# Fitting a nanobody to an SH3 domain-containing protein

Our target was an SH3 domain-containing protein from Rhodobacterales, possibly just one domain of it: MGSHQVVADWDAAYDDPILLKEGEEFWLTGKTDNWDGYVWVWAKNQAGQEGWIPDNLANSIGSKTYATTDFSALELTCRQGEELHGRAETHGWVLCKNAVGLEGWVPAKNLKRIPNP

Our starting binder was a nanobody of 122 residues: EVQLLESGGGEVQPGGSLRLSCAASGFTVSDYAMSWYRQAPGKQREWVSTISPRGRTYYAESVKGRFTISRDNAKNTLYLQMSSLRAEDTAVYYCAKGGGMSSYGVGGNTSWGQGTLVTVKP

This is the structural model for those sequences.
């Protein structure tokens, strides 16, 4: 993905993000939401964590649902002017790493891409 | 149609208290992260507090210990109890319906109310 500059502060306001491992069975409750033009689904994992996830993480085979990839809903607190490295983007969010090595999601609208030469 | 209506703002002396309310319609408040933001004149809107669907509460460092977010699910209403108010708390306060990455994330709130003005006098 490359370098991003934070153009508006973001505060991660939670402490038990849902975690999924590739191939893990998990459960959908049927709740859905449209956020920023994307579909989100409410998921529960085997550890009892729950939360909104991008809909493309759910692979339904028969009556069962499996995670398509490793996923963490952990967000990254950041401040305007900070430079972050992005390595993935989905559903209007960028998975970022800061200068001290902390990783988490930041809304894409809080970021501006910095073109690399 | 999602609607959010803030109320309860006003003028208060330093050290005083106010309780803000946000009446919501068009969705169930307990299904989403619900947040308070504020905007002082000439500044960007800043996050104040969030309550998650499971009822966990989170606060900006500047208000921790002085403000309490809560909700009444039967009334579909979000609250912010403010105490020990300071001049720097003067702002228009907005409630916001969350969405995005997780149950706790506020990511690019999907709806905002019109705001309610809180003025802390010198």
């Amino acid at each position: 993905m490359g370098s991003h500059q934070v153009v508006a502060d973001w505060d991660a306001a939670y402490d038990d993000p849902i975690l999924l491992k590739e191939g893990e069975e998990f459960w959908l409750t049927g709740k859905t939401d449209n956020w920023d033009g994307y579909v989100w689904v409410w998921a529960k994992n085997q550890a009892g964590q729950e939360g909104w996830i991008p809909d493309n993480l759910a692979n339904s085979i028969g009556s069962k649902t499996y995670a398509t990839t490793d996923f963490s809903a952990l967000e990254l607190t950041c401040r305007q002017g900070e430079e972050l490295h992005g390595r993935a983007e989905t559903h209007g969010w960028v998975l970022c790493k800061n200068a001290v090595g902390l990783e988490g999601w930041v809304p894409a609208k809080n970021l501006k891409r910095i073109p690399n030469p | 149609e999602v609607q959010l209506l803030e109320s309860g703002g006003g003028e208060v002396q330093p050290g005083g208290s106010l309780r803000l309310s946000c009446a919501a319609s068009g969705f169930t408040v307990s299904d989403y992260a619900m947040s308070w933001y504020r905007q002082a004149p000439g500044k960007q809107r800043e996050w104040v507090s969030t309550i998650s669907p499971r009822g966990r509460t989170y606060y900006a460092e500047s208000v921790k210990g002085r403000f309490t977010i809560s909700r009444d699910n039967a009334k579909n209403t979000l609250y912010l109890q403010m105490s020990s108010l300071r001049a720097e708390d003067t702002a228009v306060y907005y409630c916001a319906k969350g969405g995005g990455m997780s149950s706790y994330g506020v990511g690019g709130n999907t709806s905002w109310g019109q705001g309610t003005l809180v003025t802390v006098k010198p």

The site combined strands rich in tryptophan, including target W35, W40, W42, W52 and W93, with an acidic loop carrying target D11, D15 and D16. The nanobody met it with all three binding loops, CDR1, CDR2 and CDR3.

Every structure and binding effect here was inferred by computation, and none was measured. Numbering is sequential along each chain, with no antibody scheme. At each step, a script made substitutions in the best design so far, which we will call the reference.

## CDR3 and the tryptophan surface

Step 1 combined P53K in CDR2 with G99M, M101Y and S102Y in CDR3, and ranked lower than the start. Binder P53 had rested on target W42, while M101 lay among target W40, F71, A73, W93 and W105. The variant could not be placed reliably, so there were no new contacts to explain the loss.

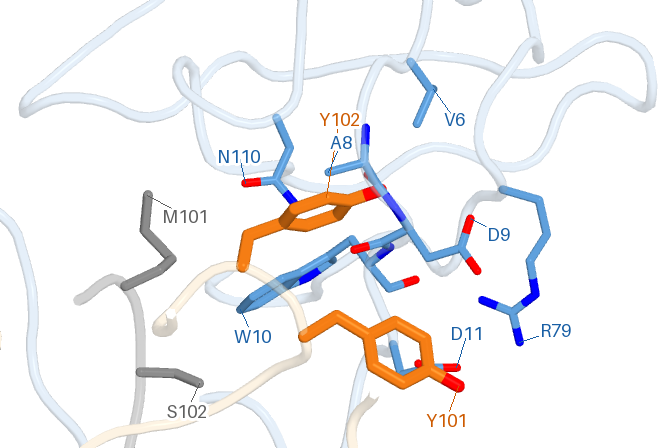
M101Y and S102Y, laid onto the earlier pose near target W10, D11 and R79, with old side chains gray, new ones orange and target residues blue. Throughout, dashed lines are the polar contacts of just the one model drawn; the discussion ignores those that don't recur across predictions.

Step 2 made P53I and G100P, and the modelled interface improved. Isoleucine kept the contact with target W42. Glycine had only grazed target W35, W40 and W52, whereas proline packed against them. Its ring supplies nonpolar surface and stiffens the backbone, which plausibly suited this aromatic patch, although the pose also shifted and neither substitution was tested alone. Both entered the reference.

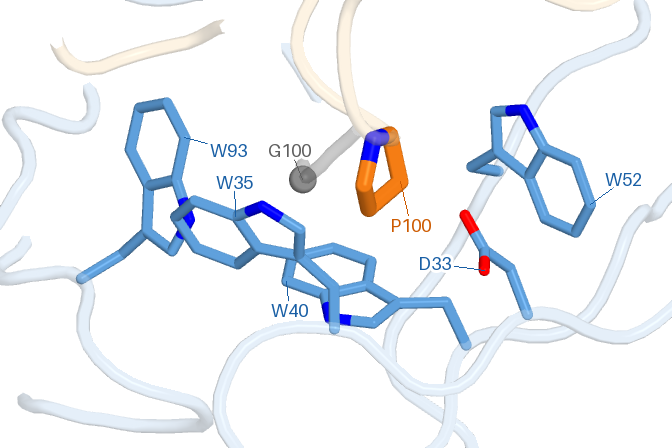
G100P with target D33, W35, W40, W52 and W93.

Step 3 tried D31N in CDR1, R54L in CDR2, and M101F and S103N in CDR3, a set strongly disfavored by the calculation. Binder D31 had formed a salt bridge with target K31, and binder R54 with target D16. Removing those charges may have been costly, but no dependable pose emerged to show it.

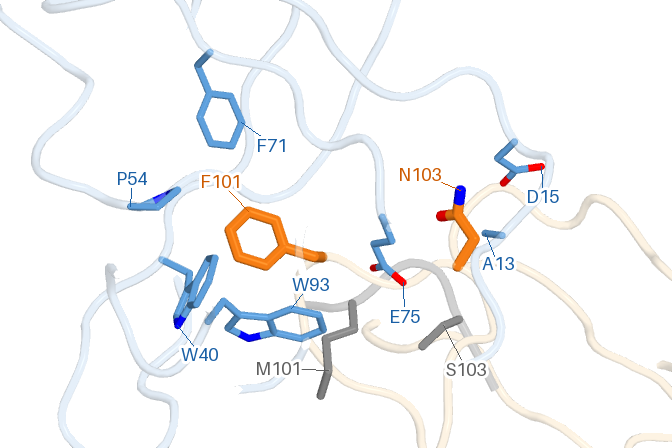
M101F and S103N with target A13, W40, F71, E75 and W93.

Step 4 paired S102G with G105T in CDR3 and was predicted to be harmful. The backbone of binder S102 had hydrogen-bonded to target A13 and E75; glycine merely brushed E75. The new threonine packed against target W10, but binder T110 lost target W35. Glycine can make the same backbone bonds as serine, so their loss suggested a change in the loop's shape or flexibility.

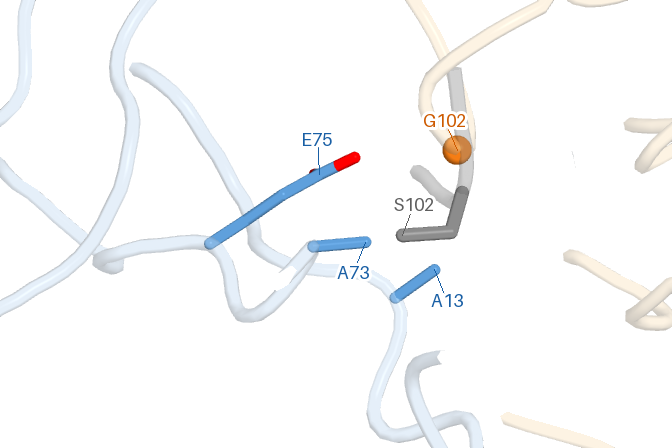
S102G with target A13, A73 and E75.

Step 5 introduced I53Y, M101R and Y104H, and ranked far lower. Binder I53 had leaned on target W42, M101 on target W35 and W93, and Y104 on target D11. Burying a charge in place of methionine could have been unfavorable, though without a trustworthy pose that remained a guess.

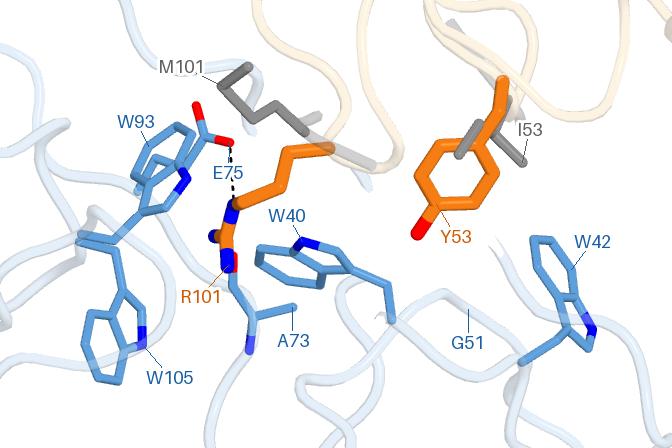
M101R and I53Y with target W40, W42, E75, W93 and W105.

Step 6 made P100G, M101F, S102F and Y104I, which together were expected to hurt. In a shifted pose, binder F101 packed broadly, reaching target W40, F71, W93 and W105, and F102 met target D16 and P17. However, glycine gave up proline's packing, and the backbone hydrogen bonds to target D11 and A13 disappeared. The added hydrophobic contact apparently did not compensate, and the step 2 design remained the reference.

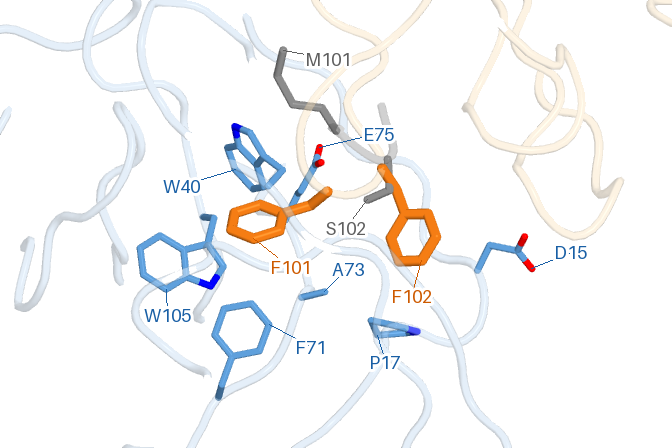
M101F and S102F with target P17, W40, F71, E75 and W105.

## The acidic loop and the edge around target W35

Step 7 combined S52T and R54K in CDR2 with R104's introduction by Y104R and with V106G in CDR3, and was favored by the calculation. Binder T52 preserved serine's hydrogen bond to target D15. K54 lacked arginine's salt bridge to target D16, but hydrogen-bonded to the target backbone at D15 as well as D16 and E50. The backbone of binder I53 also gained a bond to D15. In CDR3, R104 stayed against target D11 without the former backbone bond, and G106 skimmed target W10. A closer fit around D15 may explain the gain, and all four substitutions were carried forward.

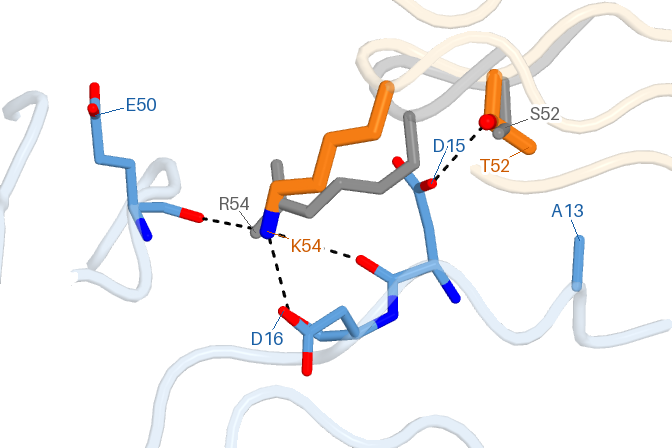
R54K and S52T with target A13, D15, D16 and E50.

Step 8 made G105T and N109S in CDR3, and the modelled interface deteriorated. Binder N109 had packed against target W35 and D36 and hydrogen-bonded to D36. The shorter serine hardly reached W35, and T105 offered only a glancing contact with target W10. In this setting, the lost contacts probably outweighed the gains.

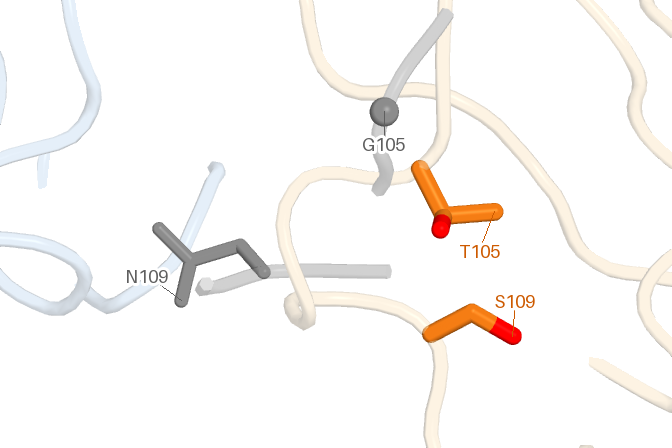
N109S and G105T, with the old binder laid onto the new pose and no target residue close enough to draw.

Step 9 paired Y32F in CDR1 with R56Y in CDR2 and was predicted to be helpful. Binder F32 lost tyrosine's hydrogen bond to target D33 but kept its packing on target D33 and W52, so the hydroxyl seemed dispensable. Binder Y56 lay against target Y14 and D15, where arginine had packed only on Y14. Even beside an acidic loop, an aromatic ring may fit better than a positive charge. Both substitutions joined the reference.

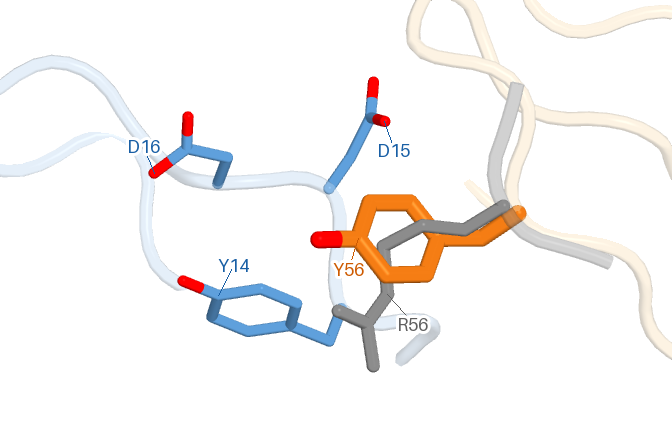
R56Y with target Y14, D15 and D16.

Step 10 tried S102G with N109S and ranked much lower. In this reference, neither position had a firm target contact, and neither gained one. Over in CDR2, however, binder K54 lost its hydrogen bonds to the backbone of target D15 and E50. The local contacts explained little, and the damage may have been indirect.

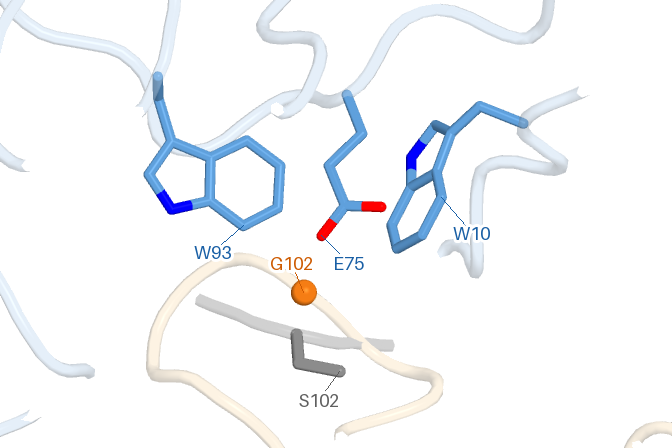
S102G with target W10, E75 and W93.

Step 11 made D31S, Y56R, P100G and R104Y, a combination expected to hurt badly. The salt bridges from binder D31 to target K31 and from binder R104 to target D11 vanished, along with proline's packing. The pose shifted, and although binder R56 and K54 formed salt bridges with target D15 and D16, CDR2 lost backbone-mediated hydrogen bonds to those same residues. The new charge pairs were evidently not enough.

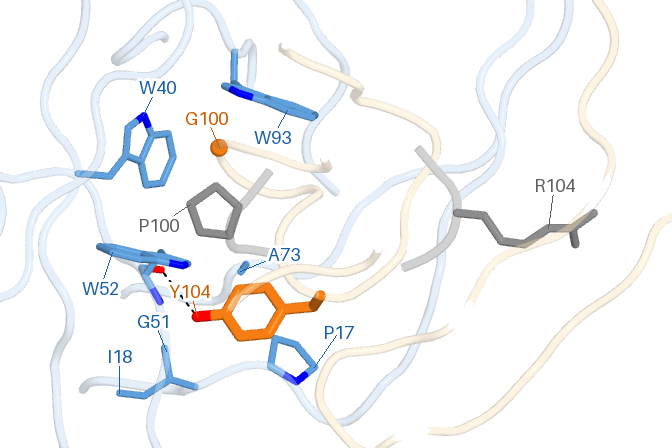
R104Y and P100G, with the old binder laid onto the new pose, near target P17, W40, W52 and W93.

Step 12 introduced Y56T and R104K, and the modelled interface deteriorated sharply. Threonine traded packing on target Y14 and D15 for a hydrogen bond to D15. Lysine bonded to target D11 through its backbone but lacked arginine's salt bridge. Binder I53 and K54 also lost hydrogen bonds to D15, which again suggested that this CDR2 network mattered. The step 9 design remained the reference.

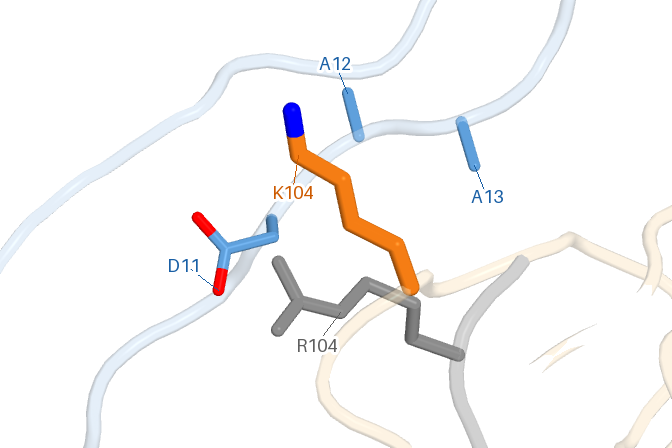
R104K with target D11, A12 and A13.

## Along CDR3, from its base to its middle

Step 13 combined G105T, N109S and T110V, and ranked higher. Binder S109 now hydrogen-bonded to target W35 and D36 through its backbone, and to D36 through its side chain, where N109 had held no stable contact. V110 gave up threonine's packing on W35, and T105 only brushed target W10. Two of these substitutions had been disfavored in step 8, when N109 still had contacts to lose. Valine may have helped reposition the loop, but the reference had also changed since then, so it could not take sole credit. All three were kept.

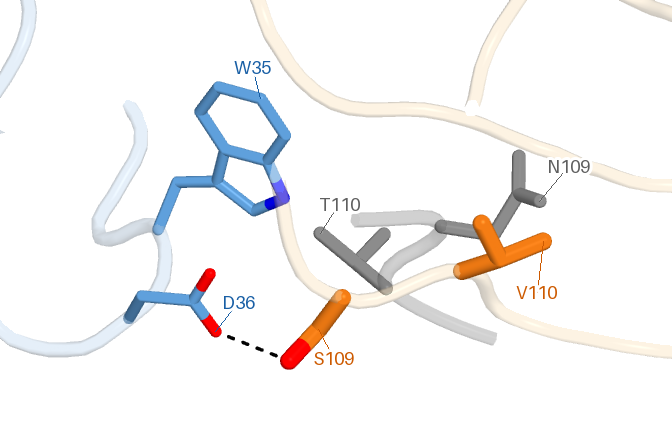
N109S and T110V with target W35 and D36.

Step 14 tried I53F, G99I, S102M and S103D, and was predicted to be very harmful. Binder S103 had hydrogen-bonded to target A13 and E75, so aspartate there risked repulsion from the glutamate. The other substitutions added bulk at positions near target W42 and W35. With no reliable pose, repulsion and crowding could not be told apart.

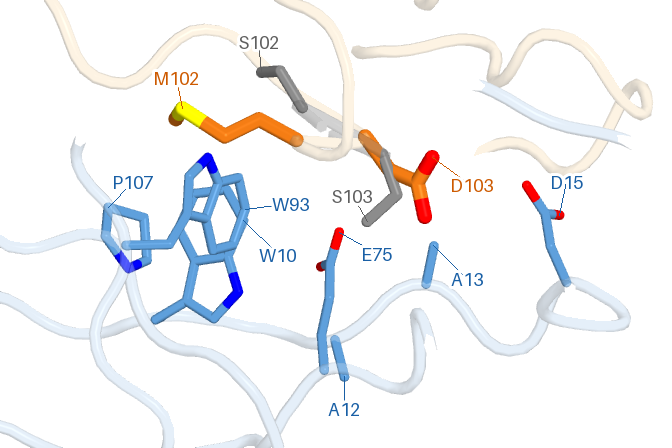
S102M and S103D with target W10, A13, E75 and W93.

Step 15 made F32Y, P100G and S102G, which the calculation heavily disfavored. Binder P100 had been seated against target D33, W35, W40 and W52, while S102 made only light contacts. The variant found no convincing pose. Since earlier references had accommodated Y32, the likelier cause was the pair of glycines, which removed proline's ring and presumably loosened CDR3.

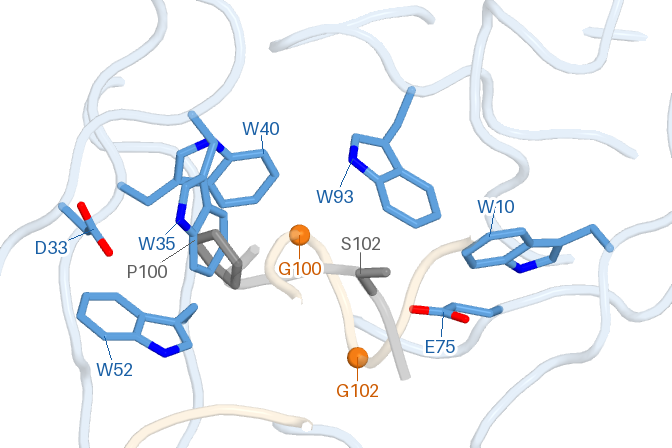
P100G and S102G with target W35, W40, W52, E75 and W93.

Step 16 combined T52S, Y56R, P100G and S102G, and ranked far lower. Binder S52 kept the hydrogen bond to target D15, and R56 formed a salt bridge with it while leaving target Y14. Both glycines made only faint contact. As the pose shifted, binder I53 and K54 lost their backbone bonds to D15, so the aromatic packing and the polar network suffered together.

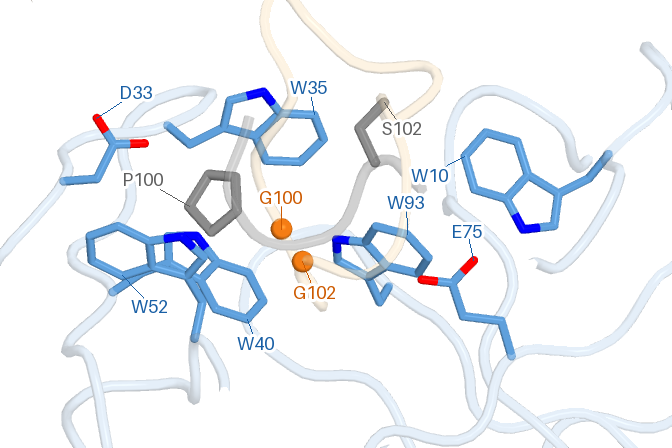
P100G and S102G with target D33, W35, W40, W52 and E75.

## The whole interface

The best design was the one from step 13, which ranked far higher than the start and had a confidently predicted interface. It carried Y32F, S52T, P53I, R54K, R56Y, G100P, Y104R, G105T, V106G, N109S and T110V.

Its sequence was: EVQLLESGGGEVQPGGSLRLSCAASGFTVSDFAMSWYRQAPGKQREWVSTITIKGYTYYAESVKGRFTISRDNAKNTLYLQMSSLRAEDTAVYYCAKGGPMSSRTGGGSVSWGQGTLVTVKP

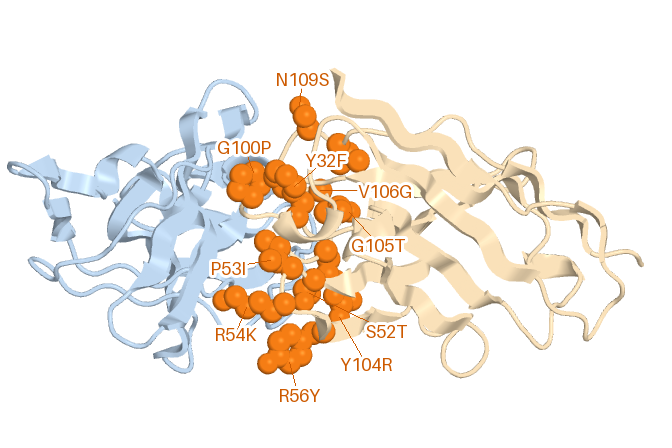
The whole final complex, with the target pale blue, the binder pale orange and side chains that differ from the start as orange spheres.

So what did this target want? On its tryptophan surface, the predictions favored nonpolar side chains of moderate size: binder P100 against target W35, W40 and W52, M101 against target W40, W93 and W105, and I53 on target W42. In CDR1, they favored an aromatic ring at position 32 and an aspartate at 31 facing target K31.

Along the acidic loop, they favored hydrogen bonds centered on target D15, supplied by binder T52, K54 and the CDR2 backbone, with Y56 packed alongside and R104 against target D11. Small hydroxyl-bearing side chains completed the interface, with binder S103 bonding to target E75 and S109 to target D36.

The predictions disfavored every variant that returned binder position 100 to glycine, replaced M101 or S102, enlarged G99, or removed the charge of D31. Those substitutions always came with others, so their individual costs remained uncertain. Overall, the predictions favored keeping the proline packing and the CDR2 hydrogen bonds over trading them for larger hydrophobic groups or new salt bridges.